# Mutating a minibinder against a Streptomyces SseB-like protein

## The starting design

The starting design was an 84-residue helical minibinder directed at a type III secretion system SseB-like protein from Streptomyces. Nothing here was measured: all structures and effects on binding are computed predictions.

Target sequence: MQTTPQGDPVWTPQDQRLPADLVERVSRVLRHVGLPLAHENDDVGVFLTRGDGQPMNAPEPADHVALSWHTPPALFDAADQEGGGGPTARLMCAVDDAMEATLREVLAAAGLHVAPHPATETLAVWPAPPR

Starting binder: SERLAFLKKKLKRLEAQMSYRGVITEEMREELIKLAEDLMEVAKSEELRKRAEELKETVKKAKPEDFRSVLKQQFEVKKLIKNE

Co-folded model of the target and the binder:
Amino acid sequence: MQTTPQGDPVWTPQDQRLPADLVERVSRVLRHVGLPLAHENDDVGVFLTRGDGQPMNAPEPADHVALSWHTPPALFDAADQEGGGGPTARLMCAVDDAMEATLREVLAAAGLHVAPHPATETLAVWPAPPR
Amino acid sequence: SERLAFLKKKLKRLEAQMSYRGVITEEMREELIKLAEDLMEVAKSEELRKRAEELKETVKKAKPEDFRSVLKQQFEVKKLIKNE
């Protein structure tokens, strides 16, 4: 487990028991097409998580990698300050949905199996079966 | 509704933050309590309302290291939002 500069714990993909080869493949695709990876809570970009409803440090390894797009914190905070039903929240939710659709298309084009995880409906990827 | 959709995304973000830190920070505690209160306001089902209240009480009493029990309750709330 890694920590932030302030000493707070950070759970890496390895700490979450994510498949290392799949994490590397997903990361390479995203970097190649110019989509940012988020590594800390305040980063903008694609956050790699377990996302299957298990605790983040579950003993069983995941067979997948879940994905979420993280908008800028300022946009999220502004939407929250409006109460969550206003125009900023509408914009934030629209961006989230558009980026999730983009991730789905890009990763599928790269040969990965992309689907909502059955336990959570969080977008996830699995290795495609051999051809 | 739009408000419930935003609260679902807020829940997702707090799950990620808590997982990243491996603890419940005081800022997260305040945000989780507010999230639970907002869910109780918008909930149409008694089941979601009661689970949101239980989440609030668990978060108020949780030690920073008890983040796993809070995550379990968040996943139960997430499932109920899906059915709302």

The binder's first helix supplied most of the interface. Its Phe6 nestled among target Phe76, Ala79, Ala89 and Met92, while its Lys9 and Lys10 paired with target aspartates. Farther along, binder Tyr20 lay against target Phe47 and neighbouring loops, and binder Arg21 reached target Asp8. The fourth helix added scattered contacts.

Each variant was built on, and compared with, the best design so far, called the reference. Mutated positions always belong to the binder.

## Lysine 10 to glutamate

Following this mutation, predicted binding was greatly reduced. Lys10 had rested against target Phe76 and formed a salt bridge with Asp80. The variant had no reliable pose to inspect, but placing a negative charge beside that aspartate probably turned attraction into repulsion.

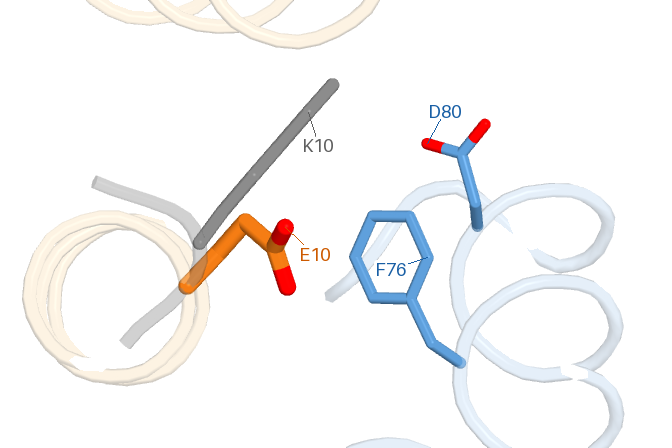
Lysine 10 to glutamate near target Phe76 and Asp80, with the old side chain gray, the new one orange and target residues blue. The close-ups each come from a single predicted structure, whose polar contacts are dashed; the text follows the consensus of the predictions, so the two can differ.

## Phenylalanine 75 to threonine, lysine 82 to tyrosine

The predicted affinity for this pair was essentially unaltered. Thr75 only grazed target Gly53, where the phenylalanine had rested, and Tyr82 gave up the salt bridge to target Glu121. Binder Lys79 gained a hydrogen bond to the backbone of target Ala119, which may have compensated. The starting design remained the reference.

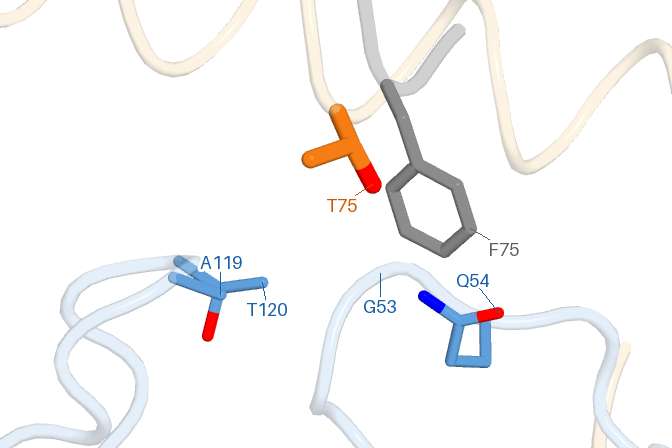
Phenylalanine 75 to threonine, with target Gly53, Gln54, Ala119 and Thr120.

## Arginine 68 to lysine, lysine 82 to valine

There was reason to expect neither stronger nor weaker binding from these mutations. Lys68 lost the arginine's hydrogen bond to target Asn57, and Val82 merely brushed target Glu121. The salt bridge at position 82 had now been removed twice without evident cost, suggesting it was dispensable.

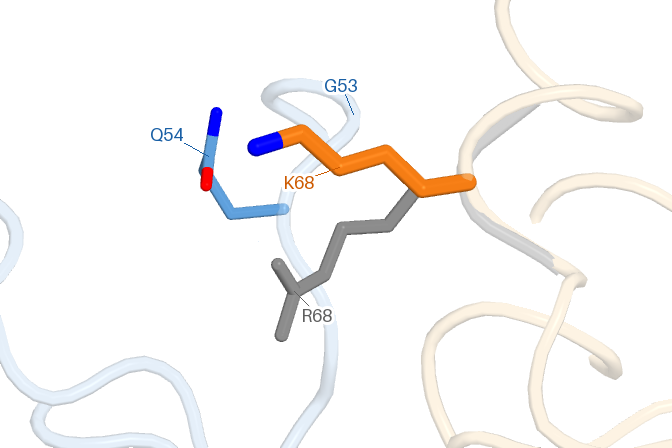
Arginine 68 to lysine near target Gly53 and Gln54, with the old binder superimposed on the new pose.

## Glutamate 2 to proline

With proline here, modelled binding stayed about the same. The salt bridge to target Arg90 disappeared, and a few contacts farther along the helix loosened. Proline is usually tolerated in a helix's first turn, and exposed salt bridges often contribute little because water competes for both charges.

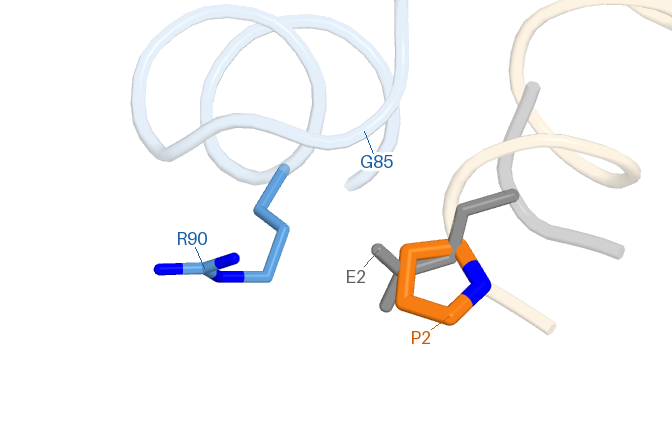
Glutamate 2 to proline, with target Gly85 and Arg90.

## Serine 19 to asparagine

Computed affinity for the asparagine variant was little changed. Ser19 had touched target Met56, whereas Asn19 only skimmed target Trp11. The larger polar side chain found no steady hydrogen-bond partner.

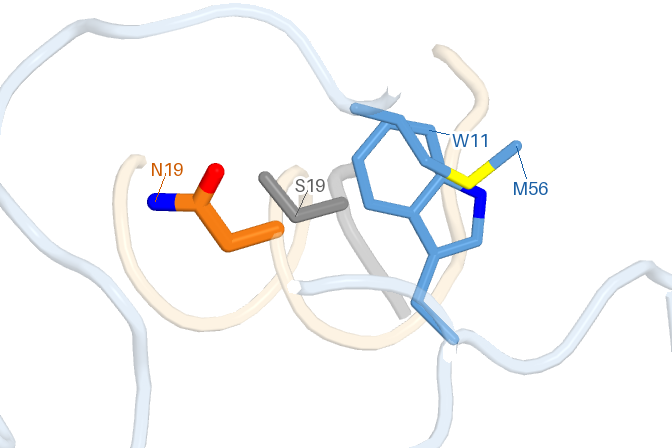
Serine 19 to asparagine, with target Trp11 and Met56.

## Serine 19 to glutamate

This mutation was expected to make binding stronger. Glu19 kept the contact with target Met56 and added a hydrogen bond to the backbone of target Gly51. Elsewhere, binder Arg13 gained contact with target His70, and the backbone of binder Arg21 bonded to target Trp11. Glutamate's extra length plausibly let it reach a loop that serine and asparagine could not. This variant became the reference.

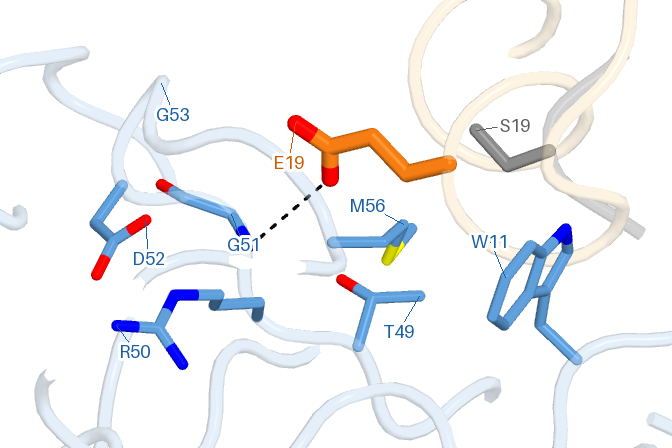
Serine 19 to glutamate, with target Trp11, Gly51, Gly53 and Met56.

## Arginine 13 to leucine, arginine 21 to valine

After both replacements, predicted binding was reduced. Leu13 still lay against target His70 and Phe76 but could not reproduce the arginine's hydrogen bond to the Thr71 backbone. Val21 touched target Pro9 but lost both the hydrogen bond to its backbone and the salt bridge with Asp8. Either mutation could have been responsible, and neither was kept.

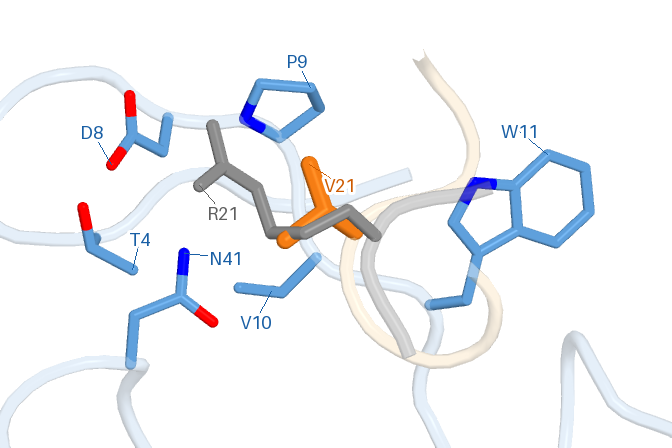
Arginine 21 to valine, with target Asp8, Pro9, Val10 and Trp11.

## Arginine 3 to glutamate, glutamine 17 to glutamate

In predicted affinity, this variant roughly matched the reference. Glu3 lost the hydrogen bond to the backbone of target Gly83 and moved against Gly85, while Glu17 turned a faint contact with target Asn41 into a hydrogen bond. Binder Arg13 and Lys79 gained hydrogen bonds, but binder Phe6 lost contact with target Phe76. These changes may have balanced, or may each have mattered little.

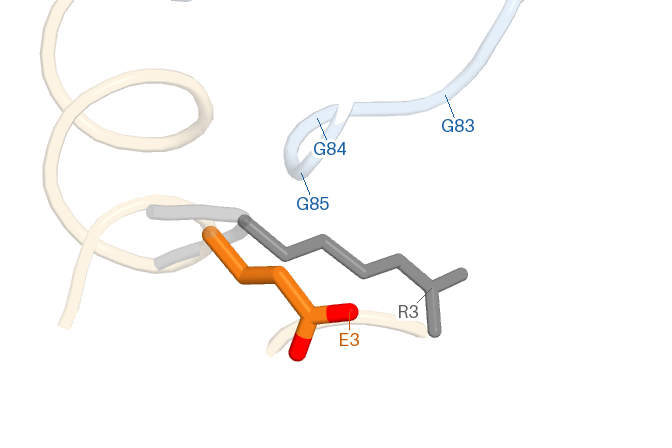
Arginine 3 to glutamate, with target Gly83, Gly84 and Gly85.

## Arginine 13 to threonine

There was reason to expect weaker binding with threonine. The short side chain retained target Phe76 but reached neither His70 nor the Thr71 backbone, and binder Lys9 lost contact with target Met92. This single mutation suggested that position 13 mattered in its own right. Threonine's modest helix propensity may also have contributed.

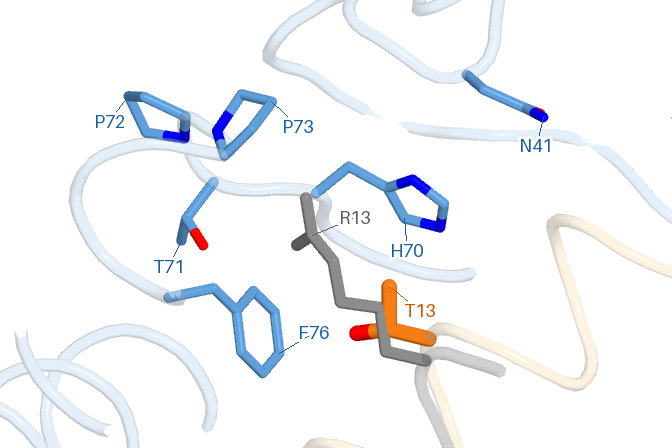
Arginine 13 to threonine, with target His70, Thr71 and Phe76.

## Lysine 9 to glycine

Following the change to glycine, modelled binding was weakened. Lys9 had laid its hydrocarbon stem along target Met92 and Cys93 and paired its charged tip with Asp96 and Asp97. Glycine offered neither feature and tends to destabilize helices, so the cost cannot be assigned to charge alone.

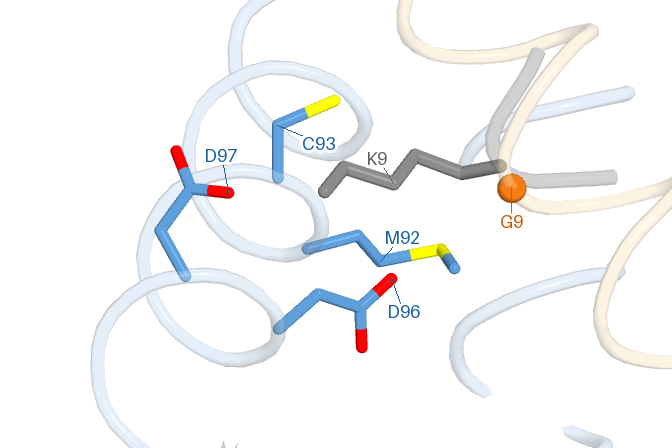
Lysine 9 to glycine, with target Met92, Cys93, Asp96 and Asp97.

## Glutamine 17 to serine

Predicted affinity for the serine variant was about level with the reference. Ser17 formed a hydrogen bond with target Asn41, which glutamine had only brushed. As with glutamate here, the bond brought no clear gain, perhaps because it merely replaced one to water.

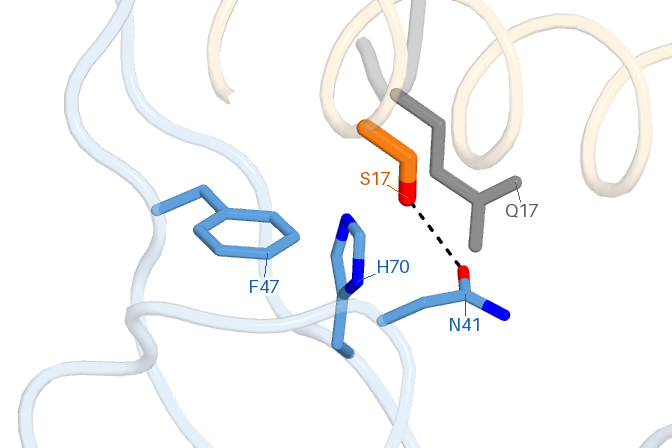
Glutamine 17 to serine, with target Asn41, Phe47 and His70.

## Arginine 3 to glutamine

Glutamine was expected to leave binding much as it was. It stayed against target Gly84 but lost the hydrogen bond to the Gly83 backbone. Positive, negative and neutral residues had now all been tolerated beside this glycine-rich loop.

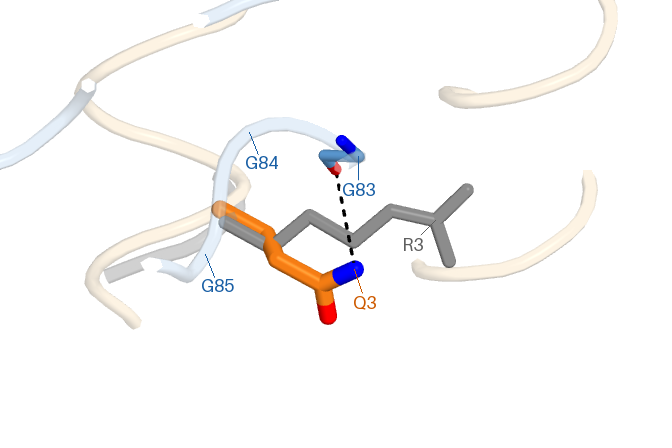
Arginine 3 to glutamine, with target Gly83, Gly84 and Gly85.

## Lysine 72 to phenylalanine

Following this mutation, predicted binding was enhanced. Neither residue made steady contact with the target. Binder Phe67 came against target Trp11, while the backbone of binder Arg21 lost its hydrogen bond to that tryptophan. These contacts do not explain the gain, although an indirect effect on the binder's own packing is possible. The variant became the reference, carrying Glu19 and Phe72.

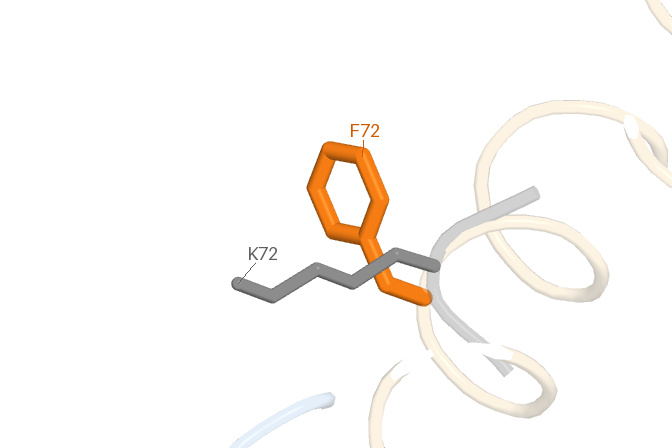
Lysine 72 to phenylalanine, with no target residue close enough to be drawn.

## Arginine 13 to tyrosine

The computed affinity was compromised by tyrosine. Like leucine, it preserved contact with target His70 and Phe76 but lost the hydrogen bond to the Thr71 backbone. Bulk was apparently not enough, and the site seemed to prefer arginine's flexible stem and positive, hydrogen-bonding tip.

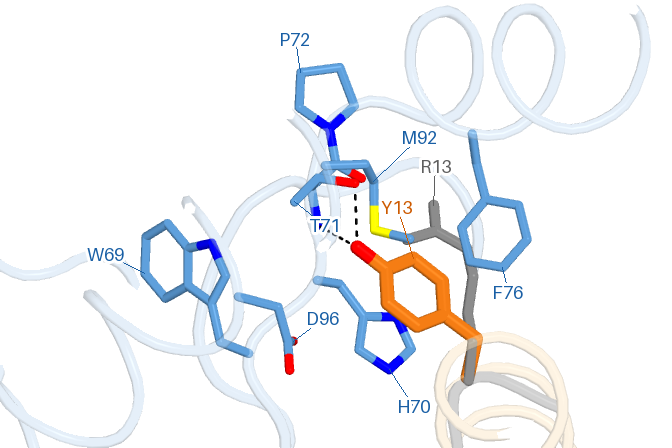
Arginine 13 to tyrosine, with target His70, Thr71 and Phe76.

## Alanine 16 to phenylalanine, lysine 79 to glutamine

There was reason to expect stronger binding from this pair. Ala16 had scarcely reached the target's strands, whereas Phe16 fitted against target Phe47, Ser68, His70 and the loop residue Met56. Gln79 exchanged a faint contact with target Ala119 for a hydrogen bond to Glu121.

The pose also shifted. Binder Gln17 bonded to target Asn41 and binder Glu19 to the Gly53 backbone, while binder Arg13 left target His70 and Thr71, so that particular hydrogen bond was evidently not essential. Filling spare room with an aromatic ring is an attractive explanation for the gain, but neither mutation was tested alone. Both entered the reference.

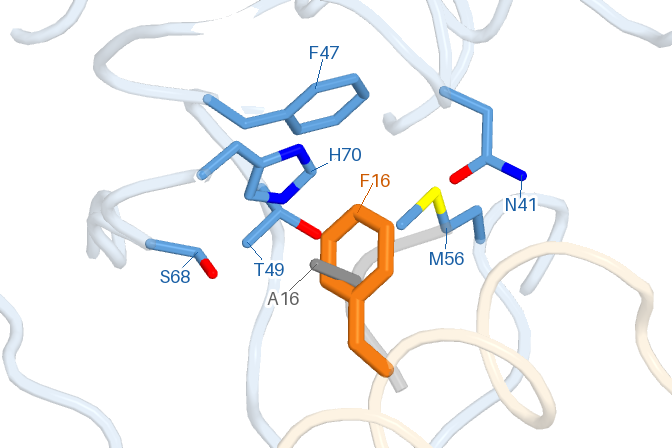
Alanine 16 to phenylalanine, with target Phe47, Met56, Ser68 and His70.

## Glutamate 2 to aspartate

After this substitution, modelled binding was essentially unaltered. The shorter aspartate preserved the salt bridge with target Arg90, while resting against Gly85 instead of the arginine. Side-chain length seemed to matter little here.

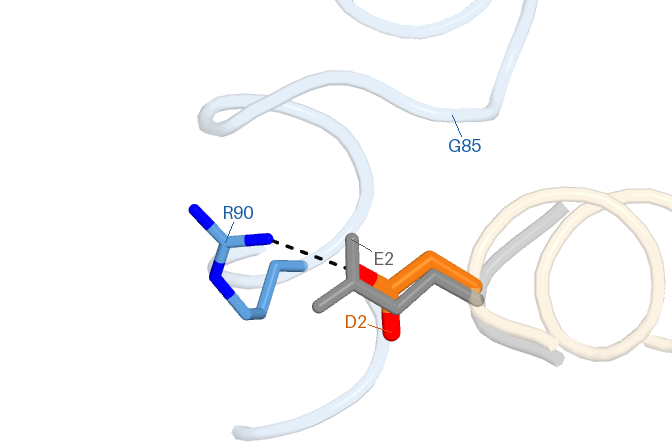
Glutamate 2 to aspartate, with target Gly85 and Arg90.

## Arginine 21 to glutamine

Predicted affinity for this variant was severely compromised. Gln21 lost the salt bridge to target Asp8 and held only a backbone hydrogen bond to Trp11. Binder Lys34 and Asp38 now appeared near target Asp80, the former in a salt bridge and the latter in a like-charge encounter, suggesting that the binder had reoriented. Together with the earlier valine variant, this pointed to the Arg21 salt bridge as an anchor. Arginine was retained.

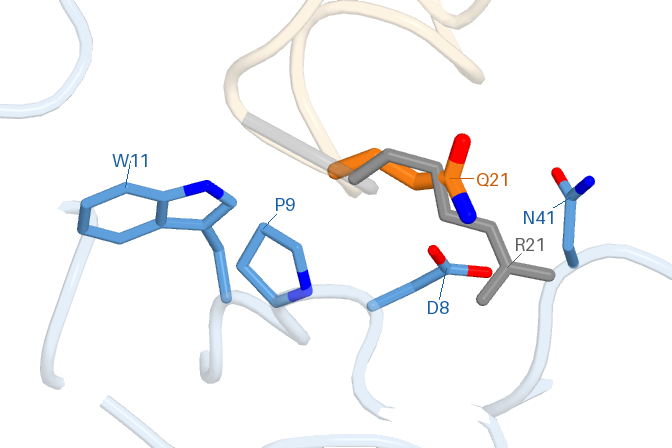
Arginine 21 to glutamine near target Asp8, Pro9 and Trp11, with the old binder superimposed on the new pose.

## Glutamate 2 to tryptophan

Tryptophan was expected to make binding neither stronger nor weaker. It traded the salt bridge with target Arg90 for contact with Gly85, Gly86 and Ala89. Alongside proline and aspartate, this suggested a permissive position where extra bulk earned nothing.

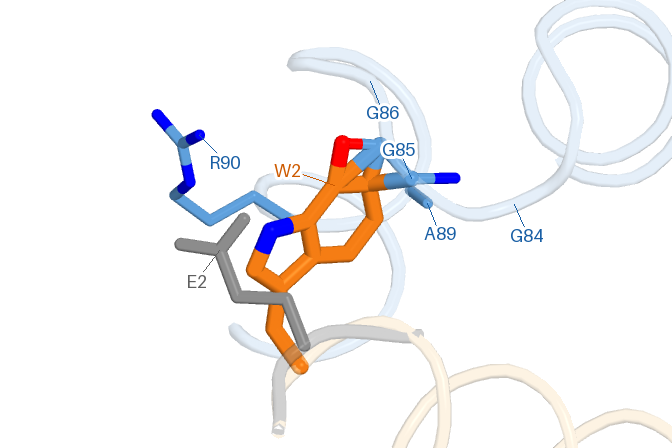
Glutamate 2 to tryptophan, with target Gly85, Gly86, Ala89 and Arg90.

## The final design

The best design carried serine 19 to glutamate, lysine 72 to phenylalanine, alanine 16 to phenylalanine and lysine 79 to glutamine. It was predicted to bind far better than the starting design, and its interface was modelled with confidence.

Final binder: SERLAFLKKKLKRLEFQMEYRGVITEEMREELIKLAEDLMEVAKSEELRKRAEELKETVKKAKPEDFRSVLFQQFEVKQLIKNE

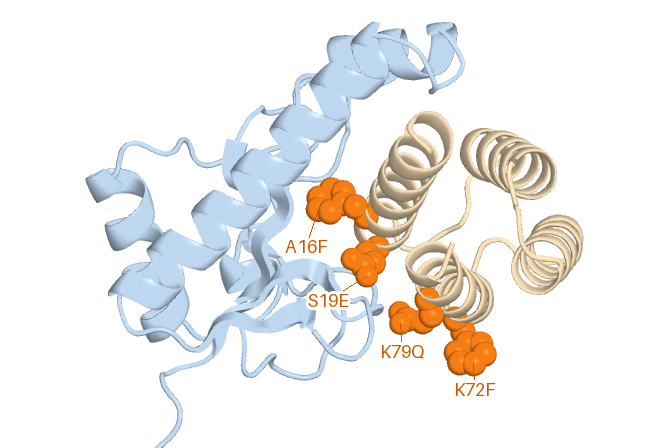
The final complex, with the target pale blue, the binder pale orange and the side chains that differ from the start as orange spheres.

## What this target wants from a binder

The predictions favored a first helix with long, positive side chains facing the target's aspartates. In the final model, binder Lys9 paired with target Asp96 and Asp97, Lys10 with Asp80, Arg13 with Asp77, and Arg21 with Asp8.

They also favored glutamate at binder position 19, reaching the backbone of the target loop around Gly51 and Gly53. Phe16 over the target's strands and Gln79 beside target Glu121 were favored as a pair, and Phe72 helped for reasons that remained unclear. Binder Phe6 and Tyr20 made broad aromatic contacts, although neither was tested by mutation.

Binder positions 2, 3 and 17 tolerated the replacements tried, as did 68, 75 and 82 in paired mutations, and additional contacts there did not guarantee a gain. What the predictions argued against was giving up the positive charge and reach at positions 9, 10, 13 and 21, above all by making position 10 acidic or neutralizing position 21 with glutamine.